# Interface substitutions in an antibody Fv modelled against a DUF1488 protein

## The starting interface

The starting design was an antibody Fv, modelled against a DUF1488 domain-containing protein from Sphingomonas at a site formed by loops and neighbouring helices and strands. Every structure described here, like every gain, loss or neutral result, was a computational estimate and not a measurement.

Target sequence: MPNTGLTIDTATFTDNPTDYQVEFTGTVDDEQQQFAVKYSALEALAGEQTLDDPLSVAQAQTARLAEAAGKALGRGQASDLVTIGEGDLL

Starting design: VH: EVQLVQSGAEVKKPGESLKISCKGSGYSDDLISVGWVRQMPGKGLEWMGMILLITNKAYYSEKFKVQVTISADKSISTAYLQWSSLKASDTAMYYCARPKGEDDTQYEYWGQGTLVTVSS VL: DIVMTQTPLSLSVTPGQPASISCRSSQSLVRYDGRTYLHWYLQKPGQSPQLLIYEASNRASGVPDRFSGSGSGTDFTLKISRVEAEDVGVYYCMQQYQTPYTFGQGTKVEIK

In silico complex, binder last:
């Protein structure tokens, strides 16, 4: 289920294979925040879908990504880029 | 411990094909990417490209993009470097290398190298 | 492509004396995360390369503290405070900021 107060701008999904992640912008209380979801977390979200197209997986899993993004943001670390790992999927 | 073990030295003739391997062992069961580095005799290091095992996508230096194919078999933690038609100028030492994990880019682990000699 | 330029290309050093190697990149290697994607590798004679310094200034595991790295943006320096016989080899800086990753030309360090 989506995280209340966090909305992902799905048009901003950008693949960054150099850092093993997909990057995107989310909005929290009308403020924009940059996020990066690591490929390992995307693979966990994908279930049986392969990760040969990480952007497609991110699009398909937007609701779970919003929840994970909220958890990652809630860890309280100030950063221009909030990183979402497998631990944020619980 | 974590090791990258490469296939043995090769002596080939121009025009022949070749596929060399880089197998992760020990901690490398979590191998996410493998880079390939060329060193021509008496020369410096050149990054050729890499494969991300999790996406099964290869990324190439433009110089090597049409000369080699980088591939992997995730089920056996092995990456490959392949030529369809070798040239004498392909004579070199080839190293594989990988980062410690997905949060790092630096190559923490290196294979022992595979010497490829291409001569008539 | 990011061009990495090392100077000098060769050093001959008396044992116990310091050595300094410069590396310049054609663009900044700092990303938005504040990290610097410049690494130093050492290739000893007859061996595979090994990681020496990562992210400009952090020593890799097992690397003696006589090795230090510094710099930011585009200008980087590797220093060896007291060169020892086992430090002989070729030192490479490498950017892993963006593909294609690129090495400097290498600096060969010898004992005289």
């Amino acid at each position: 289920m989506p995280n209340t107060g966090l909305t992902i701008d799905t048009a901003t999904f950008t693949d960054n294979p150099t850092d093993y992640q997909v990057e995107f912008t989310g909005t929290v209380d009308d403020e924009q925040q940059q996020f990066a979801v690591k490929y390992s977390a995307l693979e966990a979200l994908a279930g049986e879908q392969t990760l040969d197209d990480p952007l497609s997986v991110a699009q398909a899993q937007t609701a779970r990504l919003a929840e994970a993004a909220g958890k990652a943001l809630g860890r309280g670390q100030a950063s221009d880029l909030v990183t979402i790992g497998e631990g944020d999927l619980l | 411990e974590v090791q990258l073990v490469q296939s043995g030295a090769e002596v080939k003739k121009p025009g022949e094909s070749l596929k060399i391997s880089c197998k992760g062992s020990g901690y490398s069961d979590d191998l996410i990417s493998v880079g390939w580095v060329r060193q021509m005799p008496g020369k410096g290091l050149e990054w050729m490209g890499m494969i991300l095992l999790i996406t099964n996508k290869a990324y190439y230096s433009e110089k090597f993009k049409v000369q080699v194919t980088i591939s992997a078999d995730k089920s056996i933690s092995t990456a490959y470097l392949q030529w369809s038609s070798l040239k004498a100028s392909d004579t070199a030492m080839y190293y594989c290398a990988r980062p410690k994990g997905e949060d790092d880019t630096q190559y923490e682990y290196w294979g022992q190298g595979t010497l490829v000699t291409v001569s008539s | 492509d990011i061009v990495m330029t090392q100077t000098p290309l060769s050093l001959s050093v008396t044992p116990g004396q310091p050595a300094s190697i410069s590396c310049r990149s054609s663009q900044s290697l700092v990303r938005y995360d504040g990290r610097t994607y410049l690494h130093w590798y050492l290739q000893k004679p007859g061996q595979s390369p090994q990681l020496l310094i990562y992210e400009a200034s952090n020593r890799a595991s097992g690397v003696p503290d006589r090795f230090s790295g510094s710099g930011s943006g585009t200008d980087f320096t590797l220093k060896i405070s007291r060169v020892e016989a086992e430090d002989v080899g070729v030192y490479y800086c490498m950017q892993q900021y963006q593909t294609p990753y690129t090495f400097g030309q290498g600096t060969k360090v010898e004992i005289k």

Residues were numbered sequentially along each chain, without an antibody numbering scheme. Target Tyr20 lay among VH Ile32, Ser33, Leu52 and Glu102, while VH Leu52, Ile54 and Thr55 of CDR-H2 covered target Tyr39. VH Tyr59 rested on target Pro17, and VL Tyr101 on target Thr18. Salt bridges joined VH Lys74, VH Asp103 and VL Arg31 to target Glu43, Lys38 and Asp19, respectively. Each step modified the current lead, initially this design, and only improvements were carried forward.

## CDR-H2 and the surface around target Tyr39

In step 1, VH I54V and T55L were combined, and predicted engagement with the target remained steady. VH Val54 kept the isoleucine's contacts with target Tyr39 and Glu43 but no longer reached Leu51. VH Leu55, like the threonine, lay against target Tyr39, Leu51 and Pro54, suggesting that this hydrophobic patch did not require a hydroxyl group.

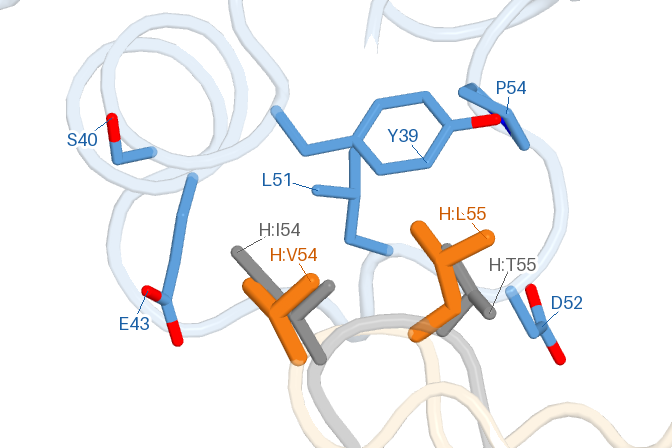
VH I54V and T55L beside target Tyr39, Glu43, Leu51 and Pro54, with old side chains in gray, new ones in orange and target residues in blue. Here and below, any dashes link polar atoms that lie close in one sampled model; only those that persist from model to model count as bonds in the text.

The VH I54M variant of step 2 was predicted to perform on par with the current lead. Methionine stayed on target Tyr39 and exchanged contacts with Glu43 and Leu51 for Ser40. The position appeared to accept aliphatic side chains of different shapes.

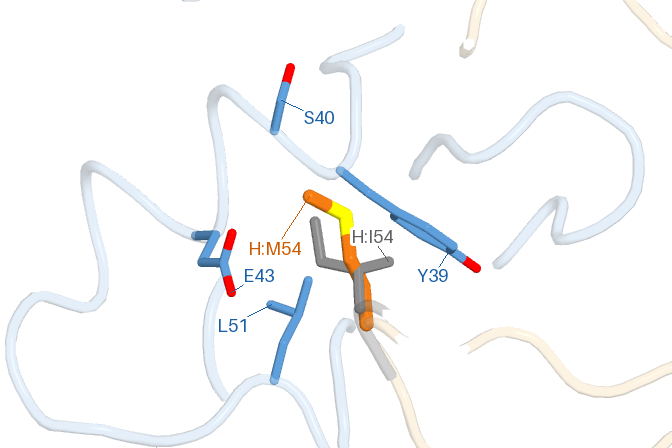
VH I54M near target Tyr39, Ser40, Glu43 and Leu51.

In step 3, VH L52F seemed to strongly disfavor complex formation in the model. Leucine had fitted among target Pro17, Tyr20 and Tyr39, whereas the phenylalanine variant could not be placed reliably on the target. A rigid aromatic ring may have been too bulky for the space between these residues.

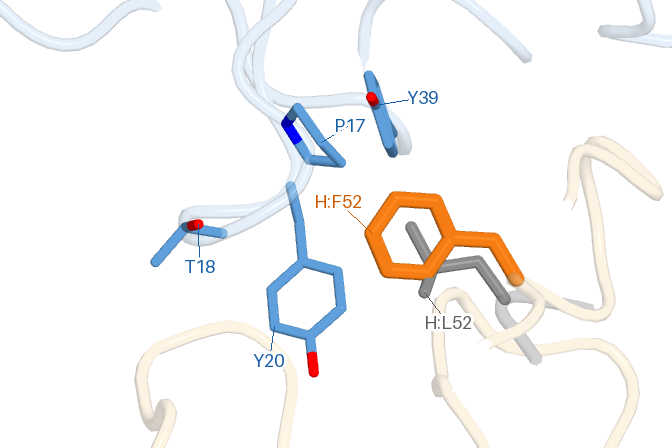
VH L52F with target Pro17, Thr18, Tyr20 and Tyr39.

Step 4 compared VH Y59F with the current lead, and its predicted binding was judged equivalent. Phenylalanine rested on target Pro17 as tyrosine had, consistent with a contact made by the ring rather than the hydroxyl. Elsewhere, VL Tyr32 gained a hydrogen bond to target Glu23 without evident benefit.

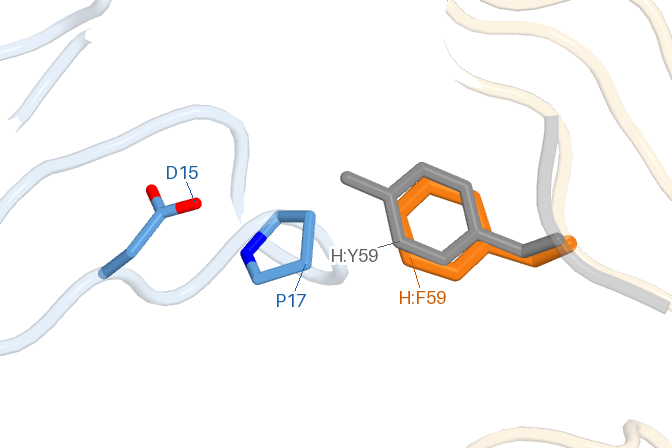
VH Y59F beside target Asp15 and Pro17.

Step 5 paired VH I54V with VL R31N and gave a worse predicted binder. VH Ile54 had contacted target Tyr39, Glu43 and Leu51, and VL Arg31 had paired with target Asp19, but the variant yielded no dependable arrangement for comparison. Neutral asparagine cannot form that salt bridge, and valine had been tolerated in step 1. Loss of the charge was therefore the likelier cause, although it was not tested alone.

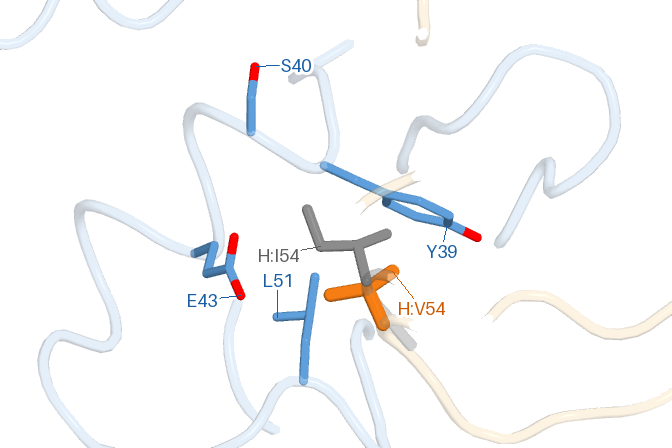
VH I54V with target Tyr39, Ser40, Glu43 and Leu51.

For VH L52V in step 6, the computed verdict on binding was strongly favorable, and the variant became the current lead. Valine retained target Tyr20 and Tyr39 but gave up the leucine's contact with Pro17, which VH Met50 now touched. The shorter side chain may have let the surrounding residues settle more comfortably in this background.

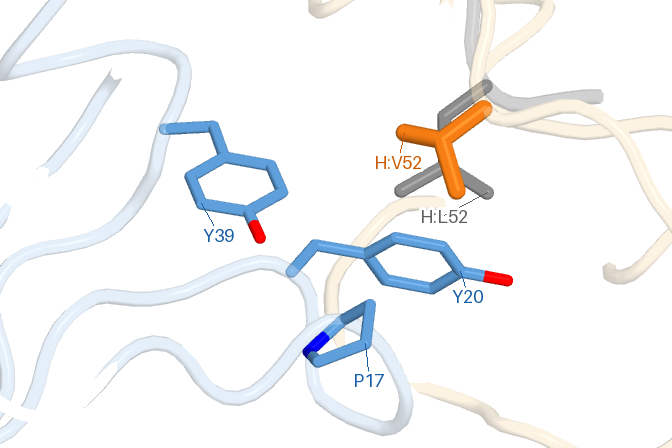
VH L52V among target Pro17, Tyr20 and Tyr39.

## The VH contacts around target Pro17 and Tyr20

With VH I32L in step 7, modelled engagement likely stayed level. Both isomers lay against target Tyr20, so the location of the branch seemed to matter little to this CDR-H1 contact. VH Tyr59 also gained a hydrogen bond to target Tyr39.

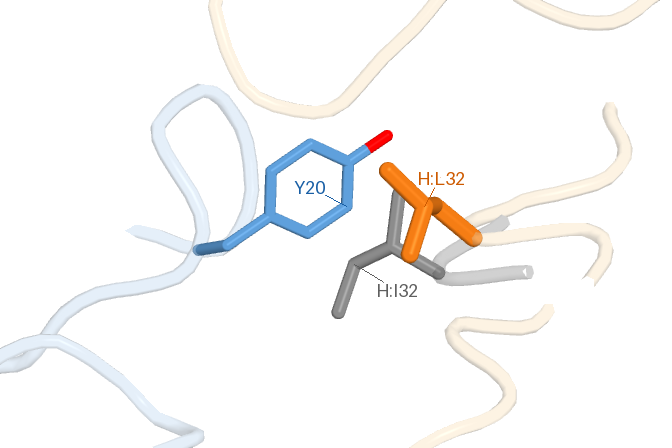
VH I32L against target Tyr20.

The step 8 variant, carrying VH T55I and VL T99V, was expected to perform about as well as the current lead. VH Ile55 covered target Tyr39, Leu51 and Pro54, as threonine had. VL Thr99 had only grazed target Thr18, and valine merely brushed Thr18 and Pro17. Neither nonpolar replacement appeared to add substantial packing, while VL Tyr37 lost its hold on target Asp19.

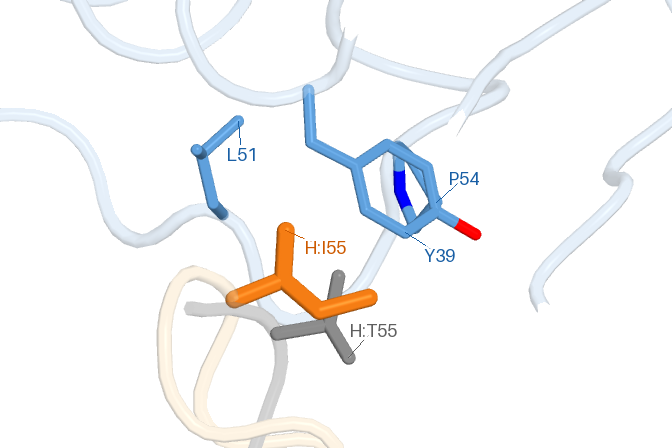
VH T55I near target Tyr39, Leu51 and Pro54.

Relative to the current lead, VH Y59K in step 9 was predicted to disfavor complex formation. Lysine still reached target Pro17, but a flexible, charged chain was probably a poorer partner for proline than the tyrosine ring, and it formed no salt bridge with nearby target Asp15. The salt bridge that VL Arg31 made with target Glu23 in the current lead was also lost, as was the hydrogen bond from VL Tyr37 to target Asp19.

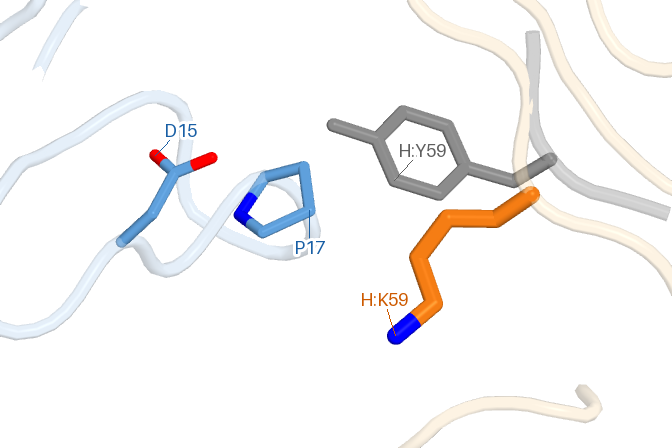
VH Y59K beside target Asp15 and Pro17.

## CDR-L1, target Asp19 and the adjoining VH surface

In step 10, VL Y37L was set against the current lead, and its computed binding was judged equivalent. Tyrosine had lain against target Asp19 and hydrogen-bonded to it, whereas leucine made no persistent target contact. New hydrogen bonds, from VH Glu102 to the backbone of target Tyr39 and Ser40 and from VL Tyr32 to target Gln21, may have compensated.

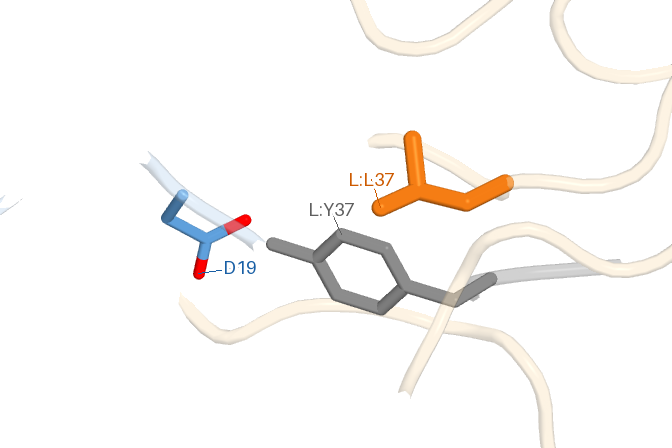
VL Y37L near target Asp19.

Step 11 combined VH I54V with VL Y97V, with no appreciable change in predicted binding. VH Val54 kept target Tyr39 and Glu43 and touched Leu51 in place of Ser40, which the isoleucine contacted in this lead. At VL position 97, tyrosine and valine alike only skimmed target Thr18, suggesting that the ring had contributed little.

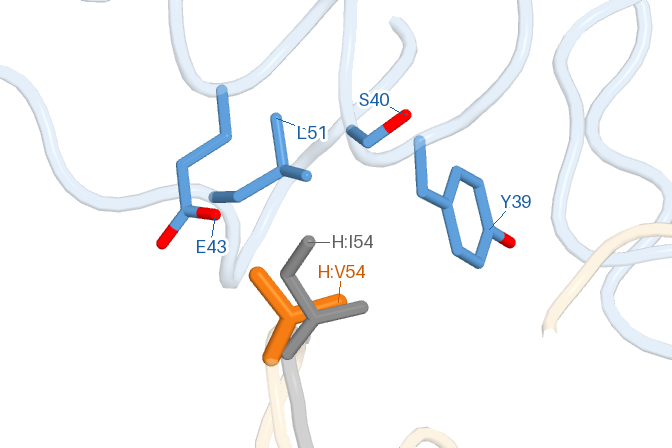
VH I54V alongside target Tyr39, Ser40, Glu43 and Leu51.

For VH G101S with VL Y37K in step 12, the modelled binding verdict was favorable, and both substitutions entered the current lead. VL Lys37 replaced the tyrosine's hydrogen bond and packing at target Asp19 with a salt bridge. VL Asp33 no longer sat close to the like charge of that aspartate and now contacted target Leu81. VH Ser101, like glycine, scarcely touched target Tyr20, although VH Thr105 gained packing there. Better charge pairing was a plausible explanation, but neither substitution was isolated, so the gain belonged to the pair.

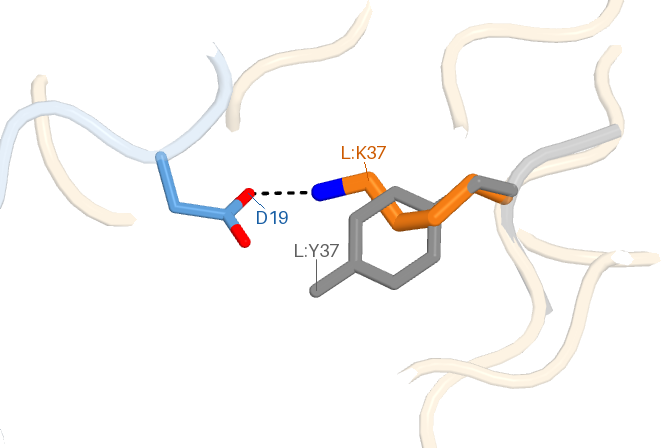
VL Y37K beside target Asp19.

Step 13 restored the original residue with VH V52L, and predicted engagement held steady, so valine was retained. Leucine contacted target Pro17 and Tyr20, where valine had contacted Tyr20 and Tyr39. The large advantage of valine in step 6 thus seemed to depend on the surrounding sequence, in a way the contacts did not explain.

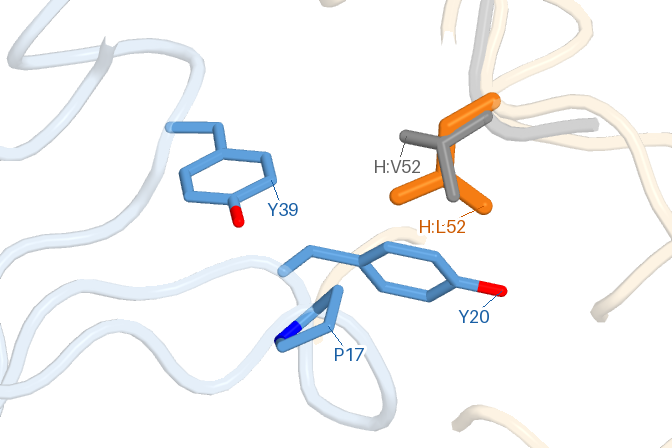
VH V52L among target Pro17, Tyr20 and Tyr39.

## CDR-L3 and CDR-H2 along the target loop at Thr18

The VL Q96N variant of step 14 was predicted to outperform the current lead and replaced it. Glutamine had made only glancing contact with target Thr18, whereas the shorter asparagine packed against it and formed a backbone hydrogen bond. In addition, target Asp15 gained a salt bridge with VH Lys57 and a hydrogen bond with VH Tyr59. The smaller amide may have allowed closer seating along this loop, outweighing losses such as the backbone hydrogen bond between VH Glu102 and target Lys38.

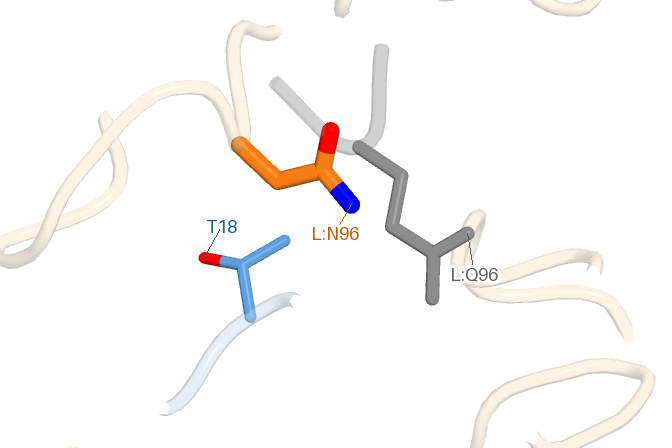
VL Q96N beside target Thr18.

In step 15, VH Y59I seemed to leave modelled complex formation unaffected. Isoleucine kept the contact with target Pro17 but lacked the tyrosine's hydrogen bonds to target Asp15 and Tyr39. The salt bridge from VH Lys57 to target Asp15 also disappeared, while VH Lys74 paired with target Glu43. Together with the phenylalanine and lysine variants, this suggested that nonpolar packing on the proline mattered more here than hydrogen bonding.

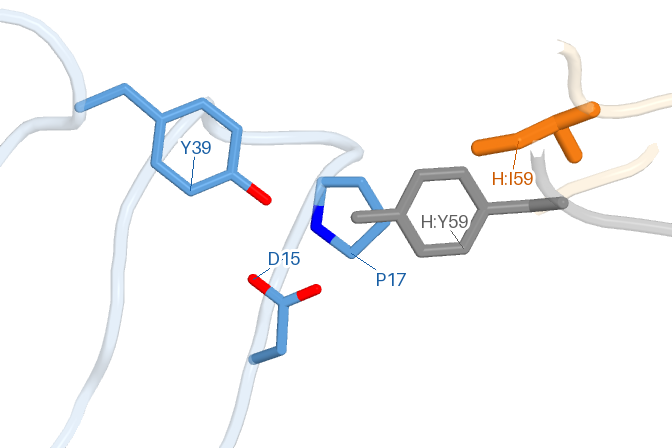
VH Y59I with target Asp15, Pro17 and Tyr39.

Step 16 assessed VH V52F together with VL Y32F, and predicted binding was judged far worse than that of the current lead. VH Phe52 added target Pro17 to the valine's contacts with Tyr20 and Tyr39. VL Phe32 kept the tyrosine's contacts with target Gln34 and Leu81 and added Asp80, while VH Tyr59 lost its hydrogen bond to target Tyr39. In light of step 3, crowding at VH position 52 was the likelier cause, although a contribution from the VL substitution could not be excluded.

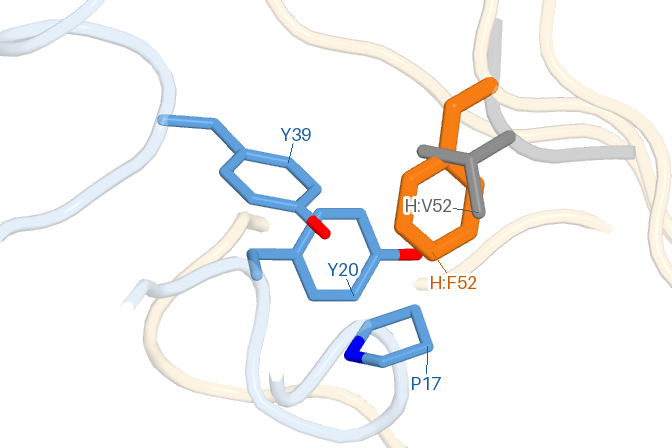
VH V52F among target Pro17, Tyr20 and Tyr39.

## The interface as a whole

The best design was that of step 14, which carried VH L52V and G101S with VL Y37K and Q96N. It was predicted to bind far better than the starting design, and its interface was modelled with confidence.

Final design: VH: EVQLVQSGAEVKKPGESLKISCKGSGYSDDLISVGWVRQMPGKGLEWMGMIVLITNKAYYSEKFKVQVTISADKSISTAYLQWSSLKASDTAMYYCARPKSEDDTQYEYWGQGTLVTVSS VL: DIVMTQTPLSLSVTPGQPASISCRSSQSLVRYDGRTKLHWYLQKPGQSPQLLIYEASNRASGVPDRFSGSGSGTDFTLKISRVEAEDVGVYYCMQNYQTPYTFGQGTKVEIK

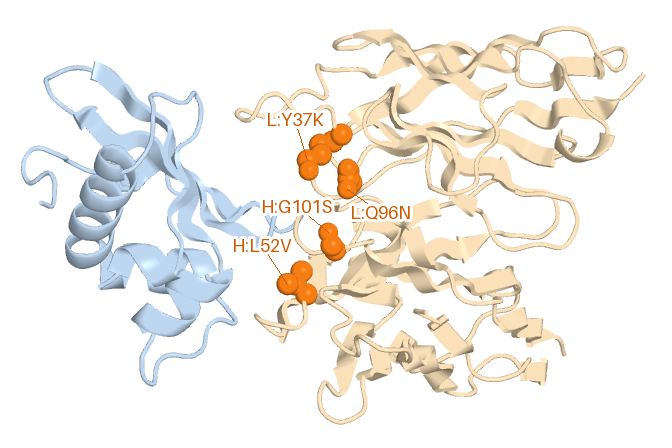
The whole final complex, with the target in pale blue, the binder in pale orange and the side chains that differ from the start as orange spheres.

The predictions favored a binder that covered target Pro17, Tyr20 and Tyr39 with largely nonpolar VH side chains. VH position 52 called for a compact aliphatic residue, with valine matching or far exceeding leucine according to the background. VH position 59 suited tyrosine, phenylalanine or isoleucine against the proline, while VH positions 32, 54 and 55 tolerated aliphatic alternatives without gain.

Around this core, the favored design offered polar partners: VL Asn96 for target Thr18, VL Lys37 (introduced with VH Ser101) for target Asp19, VL Arg31 for target Glu23 and VH Lys57 for target Asp15. The predictions argued against phenylalanine at VH position 52, lysine at VH position 59 and, less certainly, removal of the positive charge at VL position 31.